The target is the ribosome maturation factor RimM from an unclassified Caldilineaceae bacterium, possibly just one domain of it: MAPPCPDDHFVVGRVEKPHGIKGEVGIRVITDNHRRFAPRQILHSNLGRSPLTVLSTRRHKQALLVQFVEVRDRTAAESLRGAWLSVPEADVPEPEPGTWWIHDIVGSSVTTDTGLHLGVVTDVAATGANDVWEVRPDPDLGLSQPILLPAIREVVTEVDIPGRSVIVHLLPGLLPK

The starting design is a 63-residue minibinder: PEPFESDEAKWTKEEREARRRQPTRVEDEVPPPFESVEALQAYGRALLERFRETDRAEEEAAQ

This is the structural model for those sequences.
């Protein structure tokens, strides 16, 4: 099983399929930084030609259609089917304040501002608005469903990555029944 | 209209794992289209369940 990109790269998207005859490809955008697909951006591909220079982009329903300078016909576009697109880690700034890498949030212990241990973060889901952090509840709580935390300041009050801990303020109705 | 169709609902397991090297942000409030914390939670629950459905389907297809 080949890795999607080198260890020192961050994945930004995946090529789904060619579109049309002039070399456009449909891309599933994985990064939340849409400027990665702006004209003149340089992307690396694990298949076919690499690197690739963005010539133009346009939206089509839920997909992003991208033309690369180096990919001008369907045959060249076909060589990119299923490719992972990435950028060097050096080109990715550290997260801004109030922002953390998902892989650092997953695995963190969750405790309320009153000292009650809720559980451990197991996943983060993007909703198109605020993210939702999934917590596997501590067995002592007797909950059969995950706790779902909206990533808003009223709920998530403190994040300590070195300590692998998250402090939350419980709102009425936040815990599952 | 429902804000139910997140792009992530259609992603493979590998694509979702790649997102873990992306940031998550704590915002000041719940923005439109969600009208409440409960609405956002319900959407997130449905999305997370679809991740697990996709994972099971991929495992079956790989057998």
């Amino acid at each position: 099983m080949a890795p999607p990109c080198p260890d020192d790269h961050f994945v930004v998207g995946r090529v789904e399929k060619p579109h049309g005859i002039k070399g456009e490809v449909g891309i599933r955008v994985i990064t939340d930084n849409h400027r990665r697909f702006a004209p003149r951006q340089i992307l690396h591909s694990n298949l076919g030609r690499s690197p690739l220079t963005v010539l133009s982009t346009r939206r089509h329903k839920q997909a992003l259609l991208v033309q690369f300078v180096e990919v001008r016909d369907r045959t060249a576009a076909e060589s990119l089917r299923g490719a992972w697109l990435s950028v060097p880690e050096a080109d990715v700034p550290e997260p801004e304040p109030g922002t953390w890498w998902i892989h650092d949030i997953v695995g963190s212990s969750v405790t309320t501002d009153t000292g009650l241990h809720l559980g451990v973060v197991t996943d983060v889901a993007a909703t198109g608005a605020n993210d939702v952090w999934e917590v596997r509840p501590d067995p002592d709580l007797g909950l059969s469903q995950p706790i779902l935390l909206p990533a808003i300041r009223e709920v998530v009050t403190e994040v300590d990555i070195p300590g692998r801990s998250v402090i939350v303020h419980l709102l009425p109705g936040l815990l599952p029944k | 209209p429902e804000p139910f169709e997140s792009d992530e609902a259609k992603w493979t397991k590998e694509e979702r794992e790649a997102r873990r090297r992306q940031p998550t942000r704590v915002e000041d409030e719940v923005p439109p289209p969600f009208e409440s914390v409960e609405a956002l939670q319900a959407y997130g629950r449905a999305l997370l369940e679809r991740f697990r459905e996709t994972d099971r389907a991929e495992e079956e297809a790989a057998q």

The binder drapes along an extended site. Its first helix lies against target V11, R14, R28, I30, W84 and I102. A short strand then pairs with the target backbone at W100, and a loop passes target N130 and R153. Its second helix covers target A125, T127, E134, L148 and P150. All structures and changes in binding described here are predictions, not measurements.

## Design 1: E27P and F51W

In the starting binder, loop residue E27 touches target N130 and makes backbone hydrogen bonds with A151 and R153. F51, in the second helix, rests on target A125. The pair of edits is predicted to improve binding, and this becomes the current lead. P27 keeps only the R153 bond, while W51 stays on A125. Proline may stiffen the loop and tryptophan may cover more surface, but their contributions cannot be separated.

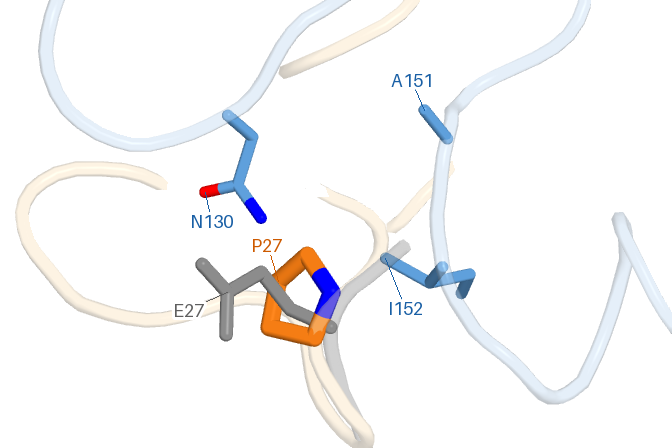
E27P near target N130, A151 and I152, with the old side chain gray, the new one orange and target residues blue. Dashes in these pictures mark polar contacts in a single prediction; the text goes by what most predictions agree on, which may be fewer bonds.

## Design 2: R19Q and L48K

Binder R19, in the first helix, lies against target I30 and I102. L48, in the second, covers target D123, A125 and E134. Together the edits are predicted to impair binding severely. Q19 trades its packing for a hydrogen bond to the I30 backbone. K48 forms salt bridges with D123 and E134 but leaves A125. Exposed charge pairs may be poor compensation for lost nonpolar contact.

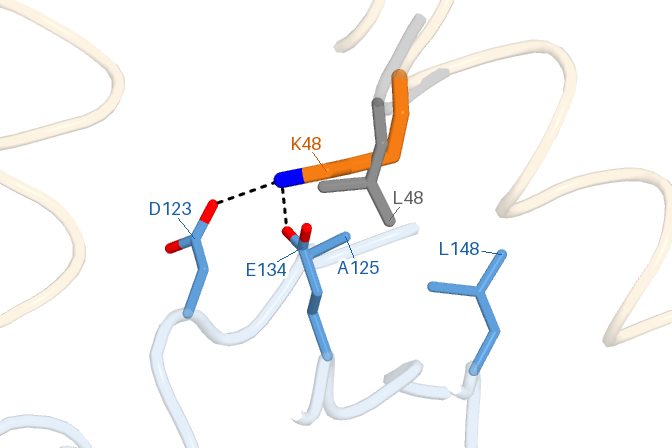
L48K beside target D123, A125, E134 and L148.

## Design 3: Y43R and R52P

Both edits fall in the binder's second helix, where Y43 leans on target T127 and R52 forms a salt bridge with target E134. Binding is predicted to be greatly impaired. R43 still reaches T127, but P52 has no lasting contact, and binder W51 comes off target A125. Proline lacks the backbone NH that a helix needs, so local distortion is plausible.

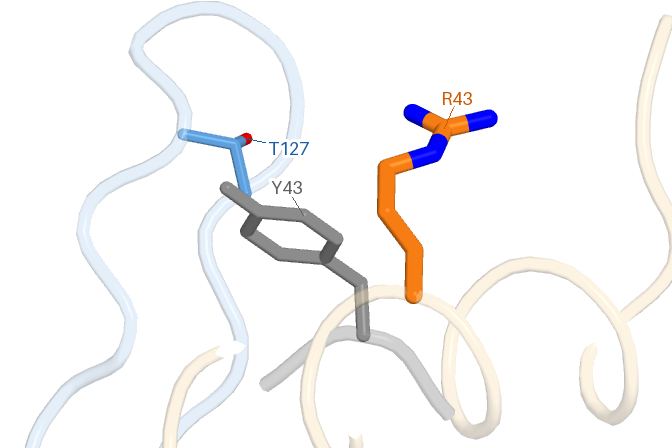
Y43R at target T127, with the old binder laid onto the new pose.

## Design 4: D28E and V37F

Binder loop residue D28 only grazes target I152 and R153, while V37, in the second helix, sits against target P150 and L171. The changes are predicted to impair binding sharply. The variant cannot be placed with confidence, so its contacts are unknown. Phenylalanine may be too bulky for valine's niche, though D28E could also contribute.

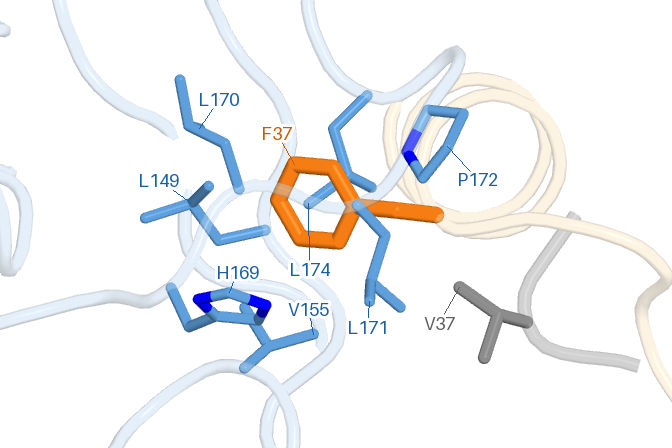
V37F near target L149, L171 and L174, with the variant laid onto the earlier design's pose.

## Design 5: E15A and R25W

E15, in the binder's first helix, forms salt bridges with target R14 and R28 and touches I30 and W84. Binder strand residue R25 pairs with target D32 and lies on T99. This design is predicted to impair binding heavily, and no reliable arrangement of the complex emerges. Each edit removes a charge that complemented the target, which is a possible cause.

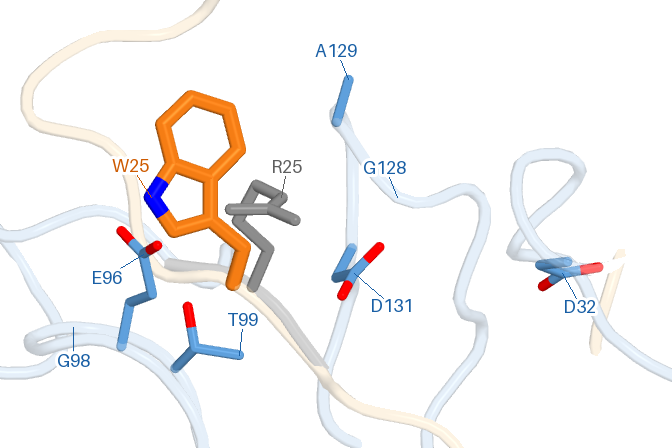
R25W among target D32, E96, G98 and T99.

## Design 6: R21K

At the end of the binder's first helix, R21 hydrogen-bonds to the backbone of target D7 and H9 and rests on F10. The edit is predicted to leave binding essentially unchanged, and the current lead stays. K21 retains those contacts and adds a salt bridge to target E89. Either long, positive side chain appears to serve.

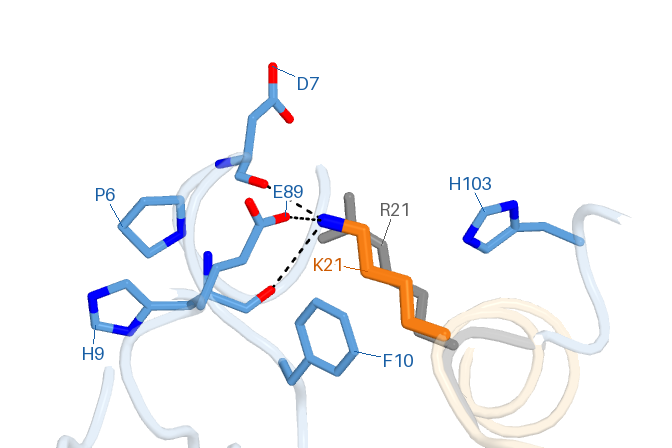
R21K beside target D7, H9, F10 and E89.

## Design 7: K10A and L48N

Binder loop residue K10 makes a backbone hydrogen bond to target R28, and L48 covers target D123, A125 and E134. These edits are predicted to impair binding by a wide margin. A10 scarcely meets R28, and N48 offers just a hydrogen bond to E134. As with lysine, a polar residue at 48 gives up A125, suggesting that leucine's packing matters, although the loss at 10 may count too.

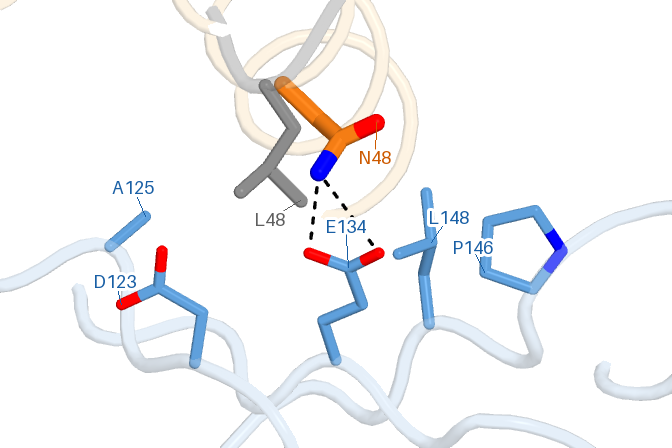
N48 replacing leucine (L48N) near target D123, A125 and E134.

## Design 8: P32F and V37A

Binder loop residue P32 brushes target A129, and V37 sits against target P150 and L171. The combination is predicted to impair binding. F32 now occupies P150, L171 and L174, while A37 shifts to G173 and L174. Binder P31 and L40 both lose target N130. The ring seems to take over valine's place at the cost of rearranging the neighborhood.

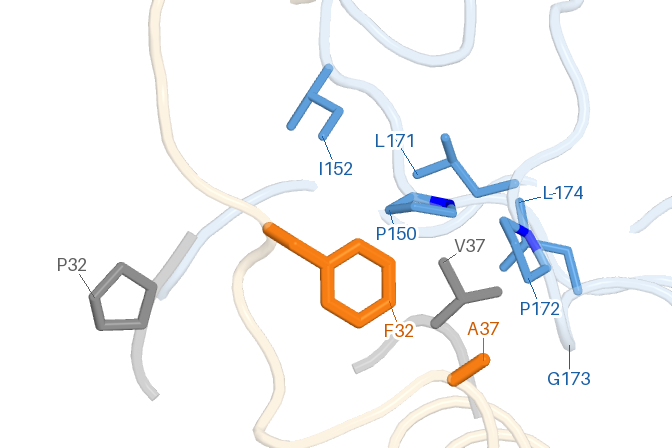
V37A and P32F near target P150, L171, G173 and L174, with the old binder laid onto the new pose.

## Design 9: Q22H and P31S

Q22, just before the binder's strand, touches target I30 and hydrogen-bonds with T31 and the backbone of V11 and I102. Binder loop residue P31 rests on target N130. The edits are predicted to improve binding, and both pass into the current lead. H22 keeps the T31 packing and the I102 backbone bond. S31 hydrogen-bonds to N130 through both backbone and side chain. That polar match is a likely source of the gain, but neither edit is tested alone.

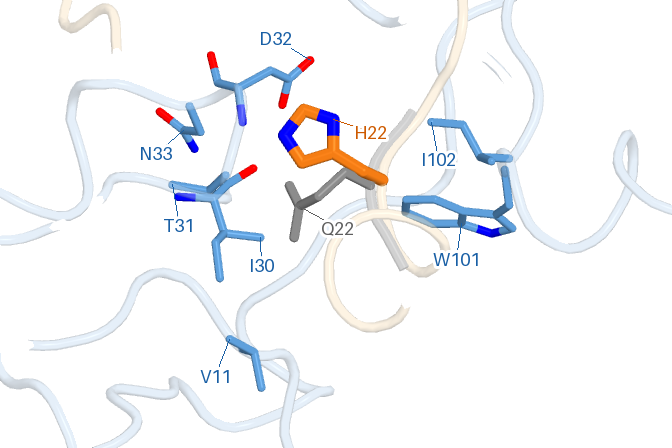
Q22H among target V11, I30, T31 and I102.

## Design 10: A18I and R52L

A18, in the binder's first helix, nestles against target V11, I30 and W84. Binder R52 now forms salt bridges with target D123 and E134. Here the changes are predicted to impair binding. I18 reaches target P4 but loses I30, and L52 finds no stable partner. Isoleucine may crowd a snug spot, and leucine, like proline earlier, cannot answer the acidic patch.

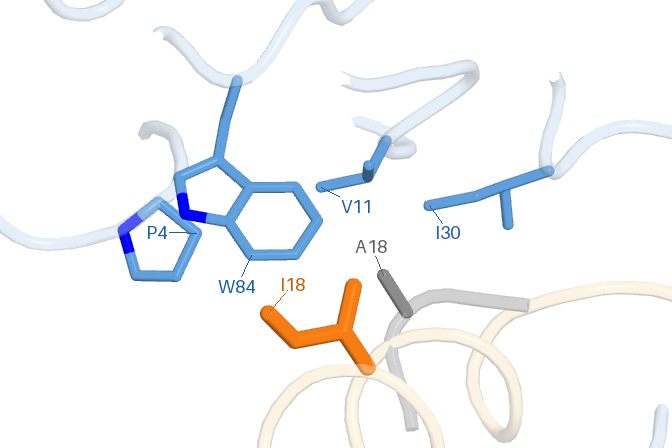
A18I beside target P4, V11, I30 and W84.

## Design 11: V26I and F34K

Just past the binder's strand, V26 fits among target W100, W133, A151, I152 and V156. Binder loop residue F34 lies over target T127, A129 and N130. Binding is predicted to be impaired. I26 keeps most of the pocket but loses W133, binder P27 loses its backbone bond to target R153, and K34 makes no persistent contact. Either a poorer pocket fit or the missing ring could be responsible.

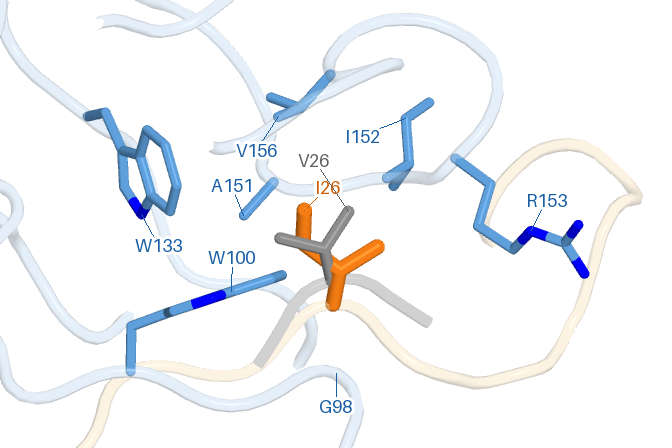
V26I among target W100, W133, A151, I152 and V156.

## Design 12: P3N and R19E

P3, near the binder's N-terminus, has no regular contact with the target, while binder R19 now lies on target I30 and A126. This pair is predicted to impair binding. N3 also stays clear, and E19 only skims I30, I102 and A126. Binder K10 and W11 lose contacts with target R28 and I30, respectively. Like glutamine, glutamate may be too short to reproduce arginine's packing.

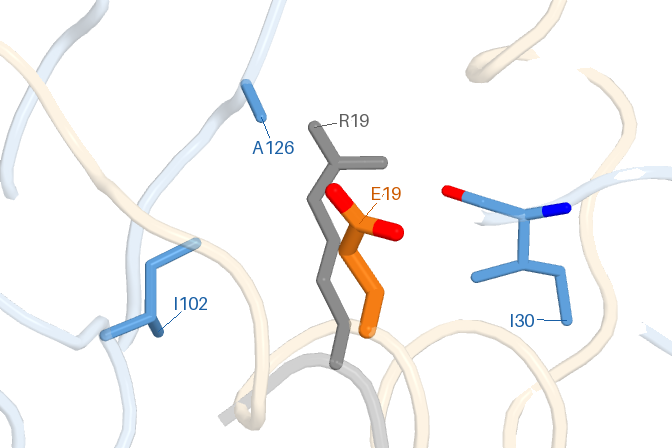
R19E near target I30, I102 and A126.

## Design 13: E15M and S31T

Binder E15 pairs with target R14 and R28 and touches I30 and W84, while binder S31 hydrogen-bonds to target N130. The edits are predicted to impair binding. T31 preserves serine's bonds. M15 still lies against R28, I30 and W84 but forms no salt bridges, so the missing negative charge is the likelier cause.

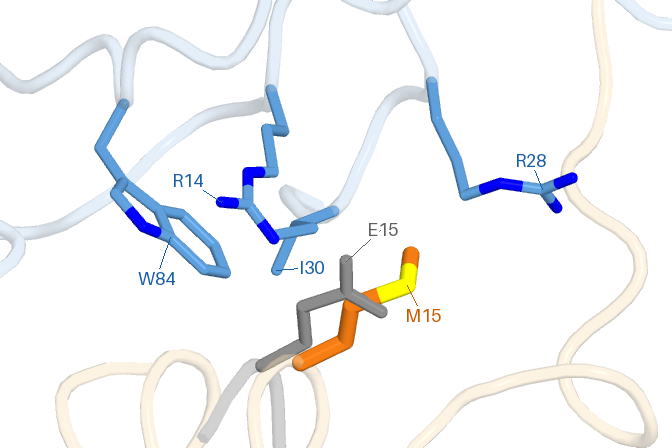
E15M beside target R14, R28, I30 and W84.

## Design 14: A18D and L40F

Binder A18 faces target V11, I30 and W84, and L40, in the second helix, sits on target N130, V132 and P150. Changing both is predicted to impair binding drastically. The resulting pose is too uncertain to read contacts from. Aspartate would put a charge against a nonpolar patch, and phenylalanine may overfill leucine's space.

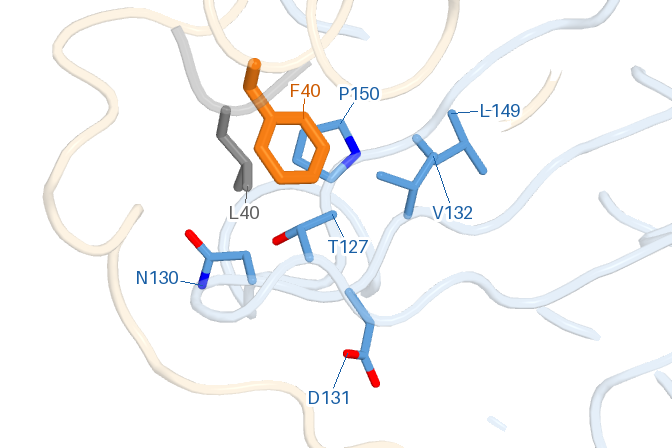
L40F near target T127, N130, V132 and P150.

## Design 15: L47I

L47, in the binder's second helix, rests on target A125. This single edit is predicted to improve binding and joins the current lead. I47 touches the same residue, so the contacts do not explain the gain. Its different branching may simply fit the surface better.

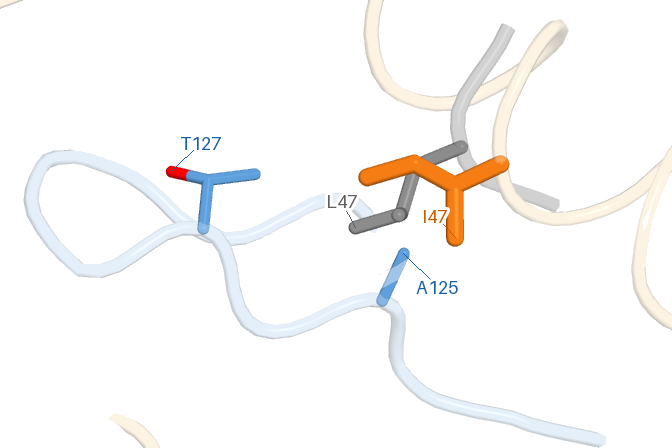
L47I next to target A125 and T127.

## Design 16: E15V and L48R

Binder E15 forms salt bridges with target R14 and R28 and lies on I30 and W84, while L48 covers target D123, A125 and E134. The two edits are predicted to impair binding greatly. V15 retains only I30 and W84. R48 pairs with E134 and reaches target P146 but leaves D123 and A125, and binder W11 loses target R28 and I30. The design probably suffers from familiar losses: charge at 15 and nonpolar packing at 48.

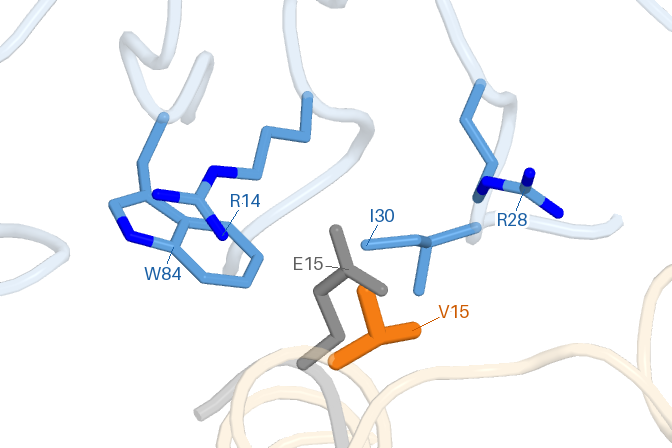
E15V beside target R14, R28, I30 and W84.

## Design 17: R20L

R20, in the binder's first helix, runs along target I102, H103 and V106, hydrogen-bonds to the backbone of H103 and T122, and forms a salt bridge with D123. The edit is predicted to impair binding. L20 keeps only its contacts with H103. Arginine seems to do double duty, packing with its stem and anchoring with its charged tip.

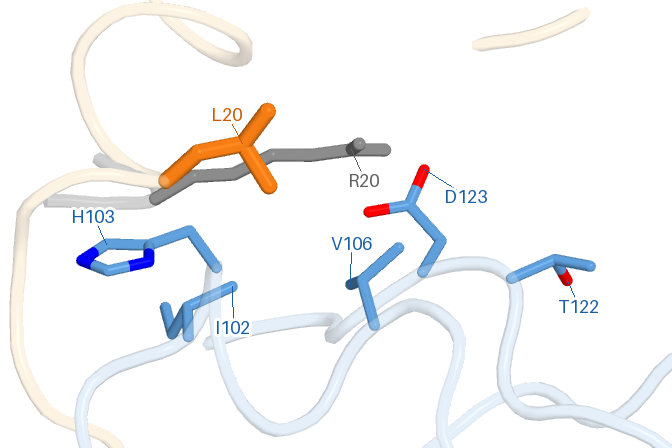
R20L among target I102, H103, V106, T122 and D123.

## The final design

The best overall is design 15, which carries Q22H, E27P, P31S, L47I and F51W: PEPFESDEAKWTKEEREARRRHPTRVPDEVSPPFESVEALQAYGRAILERWRETDRAEEEAAQ

Its modelled interface is confident, and it is predicted to improve binding greatly over the start.

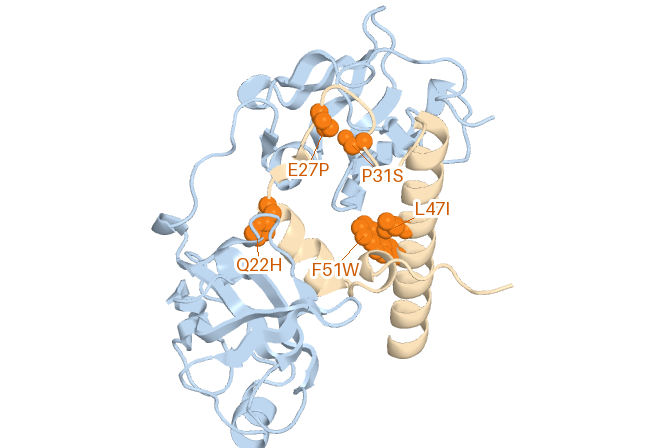
The whole final complex, with the target pale blue, the binder pale orange and side chains that differ from the start as orange spheres.

## What this target wants

Along the binder's first helix, the predictions favor an acid at 15 for target R14 and R28, a small nonpolar residue at 18, and arginine at 19 and 20. Position 21 accepts arginine or lysine. In the middle, they favor backbone pairing through binder 22, 24, 26 and 27, with H22 and P27, a positive residue at 25 for target D32, and valine at 26 in the pocket lined by target W100 and W133. A small hydroxyl side chain at 31 suits target N130, with an aromatic ring nearby at 34.

On the second helix, they favor moderately sized nonpolar residues at 37 and 40 over target P150, with I47, L48 and W51 around target A125 and R52 facing target D123 and E134.

The predictions argue against neutralizing 15, shortening 19 or 20, adding bulk at 18, 37 or 40, placing proline in the second helix, or making 48 polar, even to gain a salt bridge. Most of these preferences are inferred from paired edits, and only those at 20, 21 and 47 rest on single changes.